Designing a minibinder against MraZ

The surface our binder covers on MraZ, a transcriptional regulator from Eubacteriales, is made of several helical stretches and a short loop. It is largely hydrophobic, with methionines, leucines and a tryptophan, interspersed with serines and a few charged side chains. The binder has 76 residues and meets this surface mainly with its second and third helices.

Here is the target: MNNGSSSDESLKAATGLNLQLNGAFWHSIDNKGRVIVPQFFRDQLQDGIIVSVNTAQDSIAIYPTEIWNERVEMLSQLVEKKRSLEPILSRFSMLSYPNCNFDQQGRVLIPALLRDMFLKDTSSVRVSGAFDHIRIVSEEKAREEDERFGSESINILDLISEIQSEE

And here is the starting binder: SEEDEEEVDRRIVAEAERLLDEFAGEPESPSMRYYRVLASLSKRNLGITPGSSFAERFRKIQRAKELVAEVMARRQ

Folding the sequences together gives this model.
Amino acid sequence: MNNGSSSDESLKAATGLNLQLNGAFWHSIDNKGRVIVPQFFRDQLQDGIIVSVNTAQDSIAIYPTEIWNERVEMLSQLVEKKRSLEPILSRFSMLSYPNCNFDQQGRVLIPALLRDMFLKDTSSVRVSGAFDHIRIVSEEKAREEDERFGSESINILDLISEIQSEE
Amino acid sequence: SEEDEEEVDRRIVAEAERLLDEFAGEPESPSMRYYRVLASLSKRNLGITPGSSFAERFRKIQRAKELVAEVMARRQ
């Protein structure tokens, strides 16, 4: 999106801060471990992807190359200050797969190790945006999140009701 | 140098073979065995000097992943 913007807007685009990875979609995972990623997400990932894990290392994450590079630089600086973090970064490196691509049908291969760790015994996954990366979670984990979201949605309605009664 | 890299590769392969023998017979998936081998290798510095950048460590870990996968494929 070239809109004759200032250098600040070009920098934000280059760093991926203006990514619009939002929404959640259900897809099957095929017997080879491939998952379709919606075209709306793929259109924002044209410069390559890394298949890896989220920061907590408890779910699969797909990063745009530029976002990945920013996180690697940040983590490198942290390790220079605190060497005890090296094992966490080694695990992150072992679980990260560069040089991944979407095929002509818009599918990405989820590596066998990540499938074994996070997608065991599932045929359905939720593909969702987390603003600057994509999350892929199993049906079971998605249901757990939905149960928590349902409770949070009820709390939101309660909060709105409380605010309205205070007027 | 290239010779140093070949020596590191040989050490990775040799240690992977040893670890796979050590882990033989344990009830775990091939993917988790692969991960355990890599985790053990990373503790021993995969030809990584102290002070190496994360990018250097990442590259060497990716090489080790390739080598361990080759070793496991040959042993099947």

All the structures we discuss are models, and every effect on binding is a prediction from assessing those modelled interfaces, with nothing measured.

On the binder's second helix, S31, M32, Y35 and L38 cover the target's M94, L95, L113, D116 and M117, and S29, just before that helix, hydrogen-bonds to D116. On its third helix, F54, F58 and I61 lie along a stretch running from the target's W68 and V72 to M94 and P98, while R57, Q62 and K65 supply polar contacts. Each trial is compared with the best design so far, which we call the template.

The first trial, S31A+P50S, is strongly disfavored by the calculation. In the template, the binder's S31 rests against the target's L113 and D116, while P50 sits in a loop with no lasting target contact. The variant cannot be placed reliably on the target, so we have no new contacts to read. One mutation removes a hydroxyl and the other loosens a loop, and we cannot tell which matters.

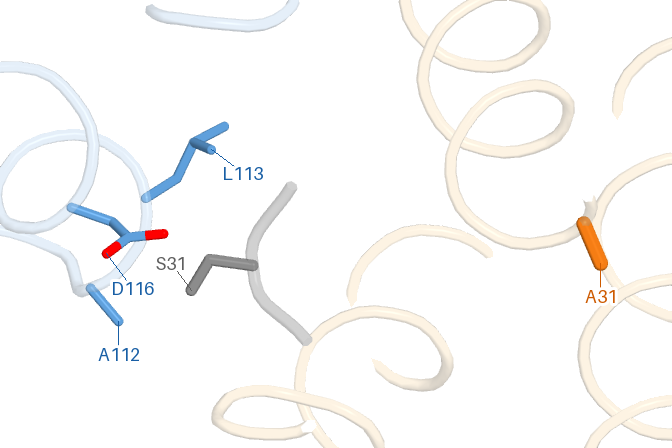
S31A is overlaid on the template's pose near the target's A112, L113 and D116, with the old side chain gray, the new one orange and target residues blue. In every panel, a dashed line is a polar contact in that particular model; the text follows the consensus of the predictions, so the two can differ.

Next comes S31A+M32I, which the calculation also disfavors by a wide margin. The binder's M32 normally lies against the target's M117, one flexible, nonpolar side chain on another. Isoleucine is shorter and branches near the backbone, so it may not reach as well, but the binding pose is again too uncertain to check.

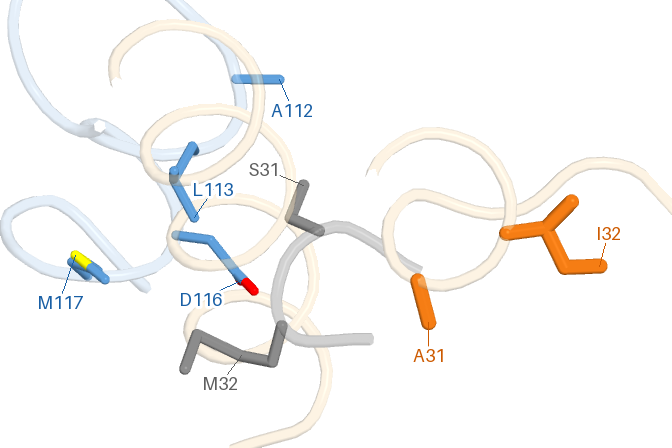
S31A+M32I is overlaid on the template's pose beside the target's L113, D116 and M117.

S52T+S53T is favored by the calculation. Both positions are in the loop before the binder's third helix. S52 only grazes the target's R83, and neither threonine makes a steady contact. The differences appear nearby: the binder's R57 is no longer close to the like charge of R83, and it now leans on the target's L89 and hydrogen-bonds to S90, while F54 lets go of S76. Perhaps the branched threonines stiffen the loop and seat the helix better. We carry both forward in the new template.

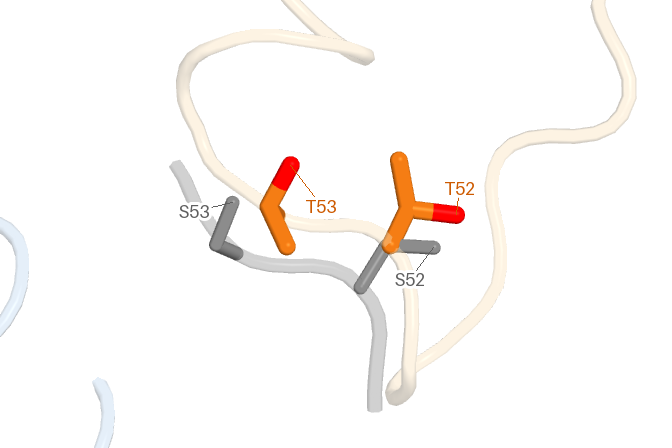
S52T+S53T is shown with no target residue near enough to be drawn.

With V13I+M32I, the result is disfavored. Position 13, in the binder's first helix, stays clear of the target with either side chain. At position 32, isoleucine loses methionine's contact with the target's M117 and finds no stable replacement. That fits the idea that reach matters here, although V13I could contribute through the binder's own fold.

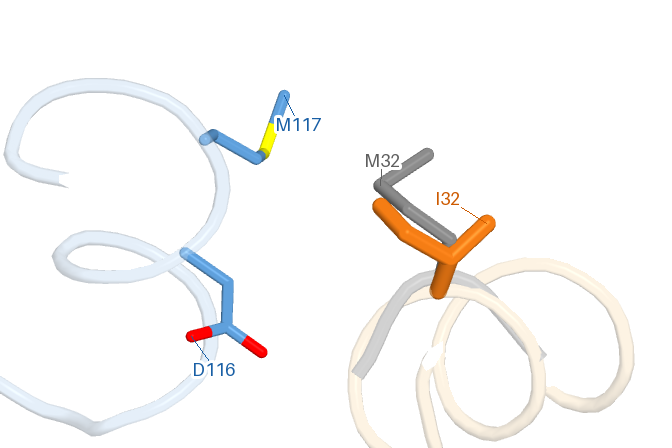
M32I is shown with the target's D116 and M117.

The calculation strongly disfavors I12V+S31A. Position 12 has no regular target contact before or after, and A31 touches the target's L113 and D116 just as serine does. Further along, the binder's L38 and A39 both lose the target's M94, and R57 loses L89, though K43 gains a salt bridge to E86. A smaller side chain in the first helix might shift how the binder's helices sit together, but the contacts at the mutated positions do not explain the drop.

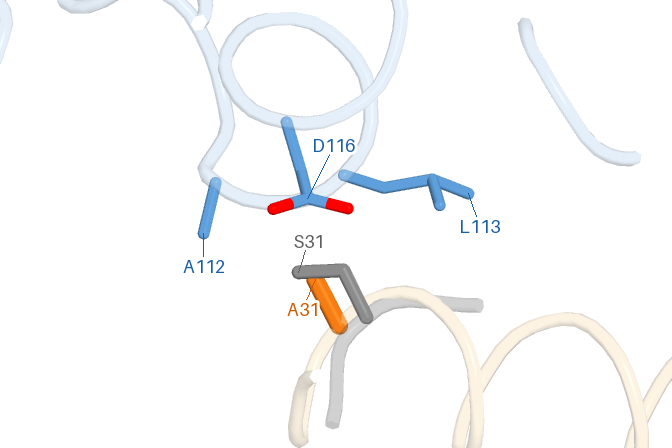
S31A is shown against the target's A112, L113 and D116.

V13I+S31A is heavily disfavored as well, and gives no dependable pose. The binder's V13 is away from the interface, and S31 is the residue lying on the target's L113 and D116. Every variant carrying S31A so far has done badly, but each also carries a second mutation, so we cannot pin the losses on alanine.

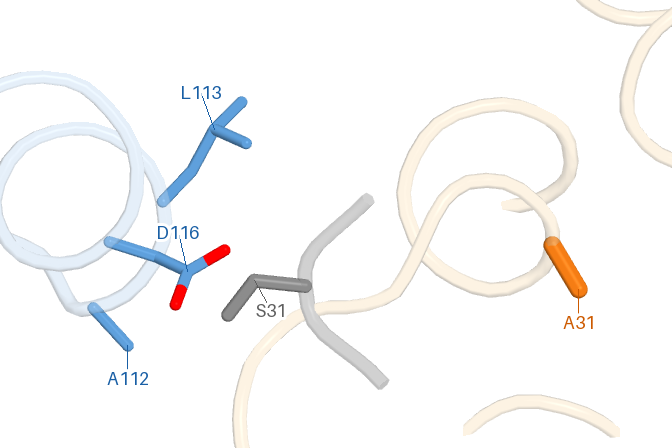
S31A, placed on the template's pose, is shown by the target's A112, L113 and D116.

Now take Y35L+K65Q, which is strongly disfavored. The binder's Y35 spreads across the target's M94, L95, L113 and M117 and hydrogen-bonds to R91. Its K65 lies along the target's M94 and Y97 and hydrogen-bonds to the backbone of M94 and S96. Leucine lacks the ring and hydroxyl, and glutamine lacks lysine's reach and charge. Either loss could explain why the model finds no convincing placement.

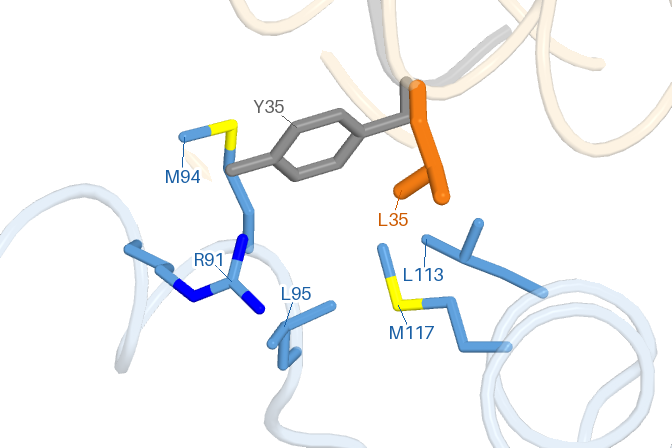
Y35L is superimposed on the template's pose among the target's R91, M94, L95, L113 and M117.

F54Y+F58S is disfavored just as clearly, again by a large margin. In the template, the binder's F54 nestles against the target's W68, V72 and L89, and F58 against W68, S93, S96 and P98. The variant has no trustworthy pose. Chemically, tyrosine brings a hydroxyl to a greasy patch and serine removes a whole ring, so both are plausible causes.

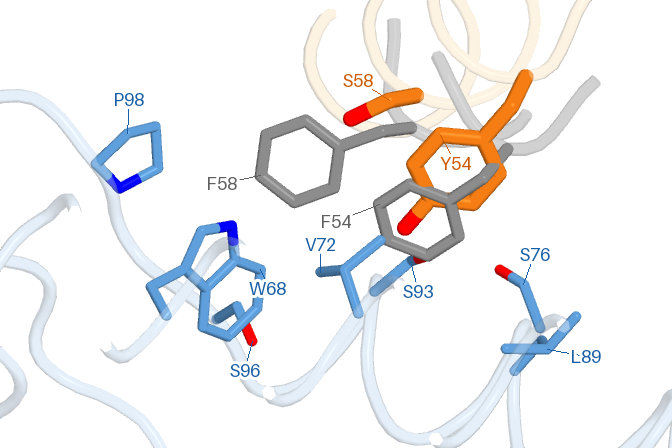
F54Y+F58S is superimposed on the template's pose, with target residues including W68, V72, L89 and P98.

For R57L+F58N, the calculation is strongly unfavorable. The binder's R57 forms a salt bridge with the target's E86, hydrogen-bonds to S90 and rests on L89; leucine could offer only the nonpolar part of that. Asparagine puts a small polar group where F58 meets W68 and P98. The pose is unresolved, as it is with serine at 58, which suggests a need for the ring without isolating it.

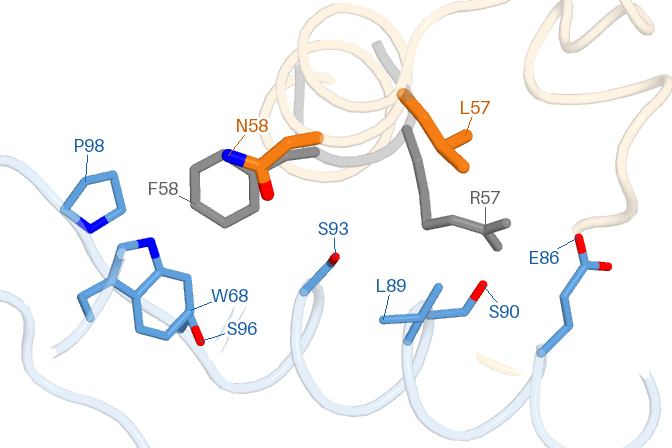
R57L+F58N is set on the template's pose, with target residues including W68, E86, L89, S90 and P98.

Y35F+R57L is strongly disfavored, and here we can inspect the contacts. The binder's F35 keeps the target's M94 and L113 but loses L95, M117 and the hydrogen bond to R91. L57 merely rests against E86, without the salt bridge or the contacts with L89 and S90. Elsewhere, the binder's M32 loses M117, L38 loses M94 and I61 loses S90, while F54 picks up L75 and S76 and K43 pairs with E86. The lost polar groups probably help hold the helices in register, though we cannot divide the effect between them.

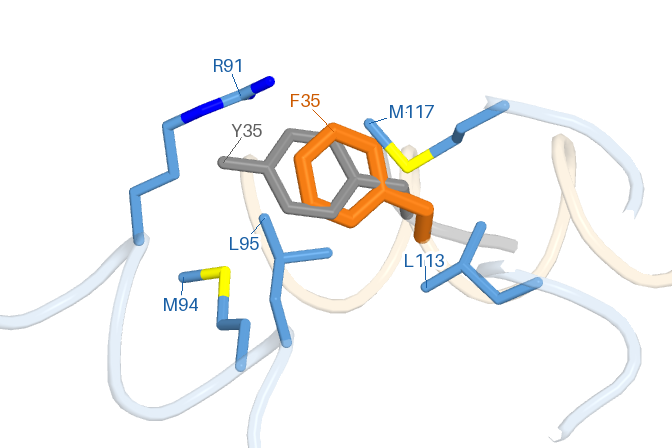
Y35F is shown with the target's R91, M94, L95, L113 and M117.

The pair A39I+I61V is disfavored by a long way. The binder's A39 and I61 both touch the target's M94, from different helices, and I61 also meets S90 and S93. Isoleucine at 39 may crowd the methionine, and valine at 61 may leave a gap, but without a reliable pose these remain guesses.

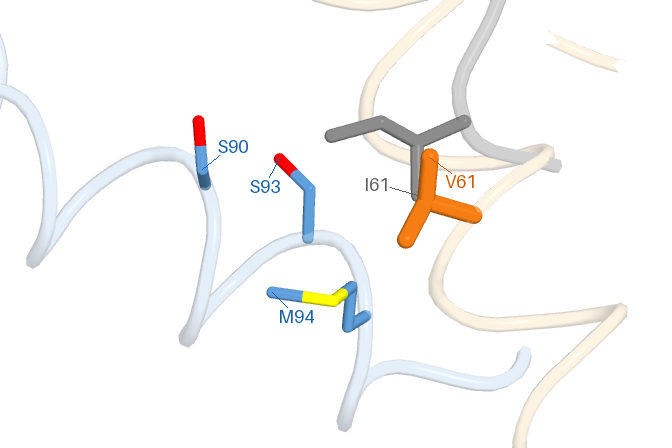
I61V is overlaid on the template's pose next to the target's S90, S93 and M94.

The calculation disfavors Y34I+F54L. The binder's Y34 contacts the target's L113, which isoleucine fails to hold. L54 leaves W68, V72 and L89 for the more polar E73 and S76, seemingly a poorer home for a hydrophobic side chain. The binder's S31 now touches A112 and hydrogen-bonds to D116, and M32 also reaches D116, but L38 and A39 come away from M94.

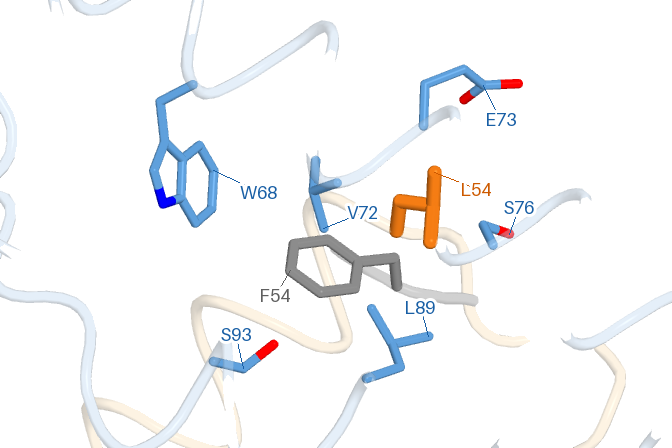
F54L is shown with target residues including W68, V72, E73, S76 and L89.

M32I+Y34N also comes out disfavored. The binder's I32 sits against the target's D116 instead of M117, and N34 loses L113. S31 again gains A112 and a hydrogen bond to D116, and K43 pairs with E86, while R57 loses L89 and I61 loses S90. Both replacements at 34 thus give up L113, and the added polar contacts apparently do not compensate for the lost packing.

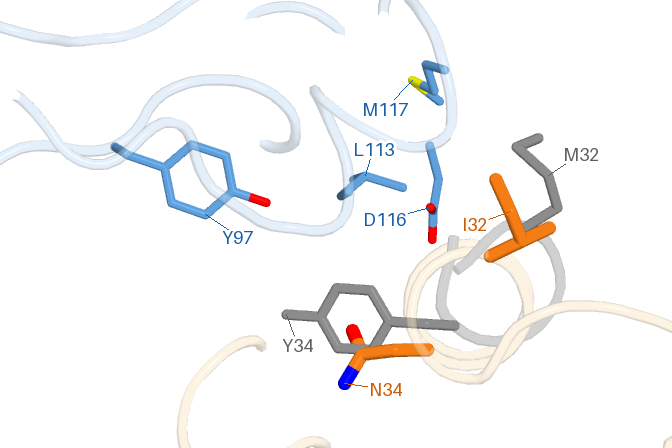
M32I+Y34N is shown with the target's Y97, L113, D116 and M117.

R57W+I61G is sharply disfavored, leaving the binder's position undetermined. Tryptophan cannot reproduce the salt bridge from the binder's R57 to the target's E86. Glycine removes the side chain that covers the target's S90, S93 and M94, and tends to destabilize a helix as well. Either could be responsible.

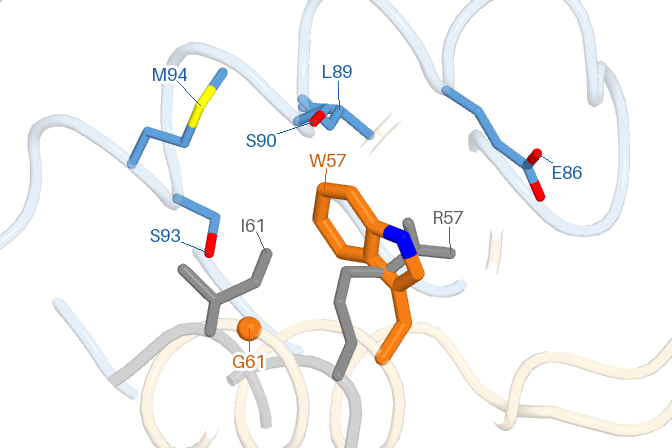
R57W+I61G is placed on the template's pose by the target's E86, L89, S90, S93 and M94.

S31A+A39E is favored by the calculation. The binder's A31 keeps serine's contacts with the target's L113 and D116, while E39 only brushes M94, which alanine rests against. These contacts do not explain the gain. Both new residues suit a helix, which might help, but neither is tested alone. We do learn that alanine at 31 can be accommodated, so its earlier showings may depend on the accompanying mutations. This pair joins the template.

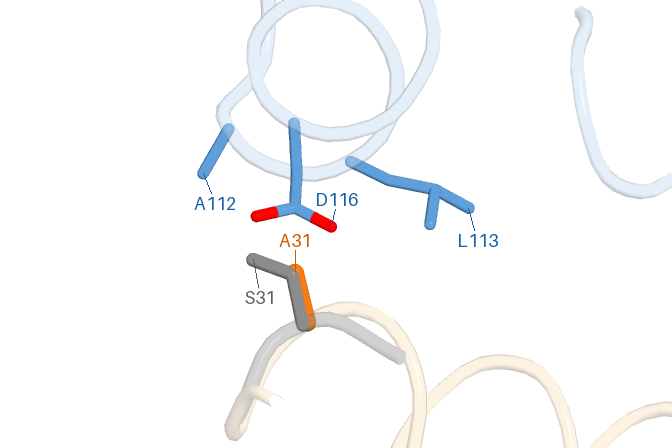
S31A is shown beside the target's A112, L113 and D116.

That gives us the best design overall, S31A+A39E+S52T+S53T relative to the start. The calculation favors it strongly over the starting binder, and its interface is predicted with confidence.

Its sequence is: SEEDEEEVDRRIVAEAERLLDEFAGEPESPAMRYYRVLESLSKRNLGITPGTTFAERFRKIQRAKELVAEVMARRQ

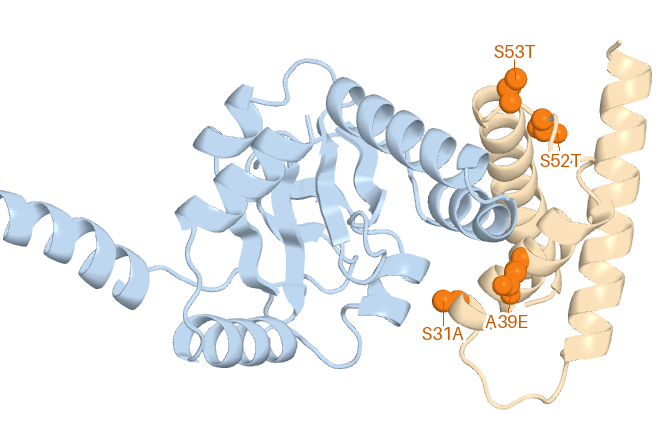
The whole final complex is shown with the target pale blue, the binder pale orange and the side chains that differ from the start as orange spheres.

So what does this target want? The predictions favor a binder that surrounds the target's M94 with Y35, L38, I61 and K65, and covers the patch around W68 with phenylalanines at 54 and 58. They favor a small residue at 31, a long, flexible methionine at 32 for the target's M117, and tyrosine at 34 for L113. The preferred designs also keep well-placed hydrogen bonds: the binder's S29 to D116, Y35 to R91, R57 to S90, and Q62 and K65 to the target's backbone. Threonines at 52 and 53 are favored together, as is glutamate at 39 alongside alanine at 31.

The predictions argue against shrinking the aromatic residues, replacing R57 with a hydrophobic residue, shortening I61, or giving up hydrophobic coverage for extra polar contacts. Since the mutations all come in pairs, these are best read as preferences of the modelled interface as a whole, with each single residue's share still uncertain.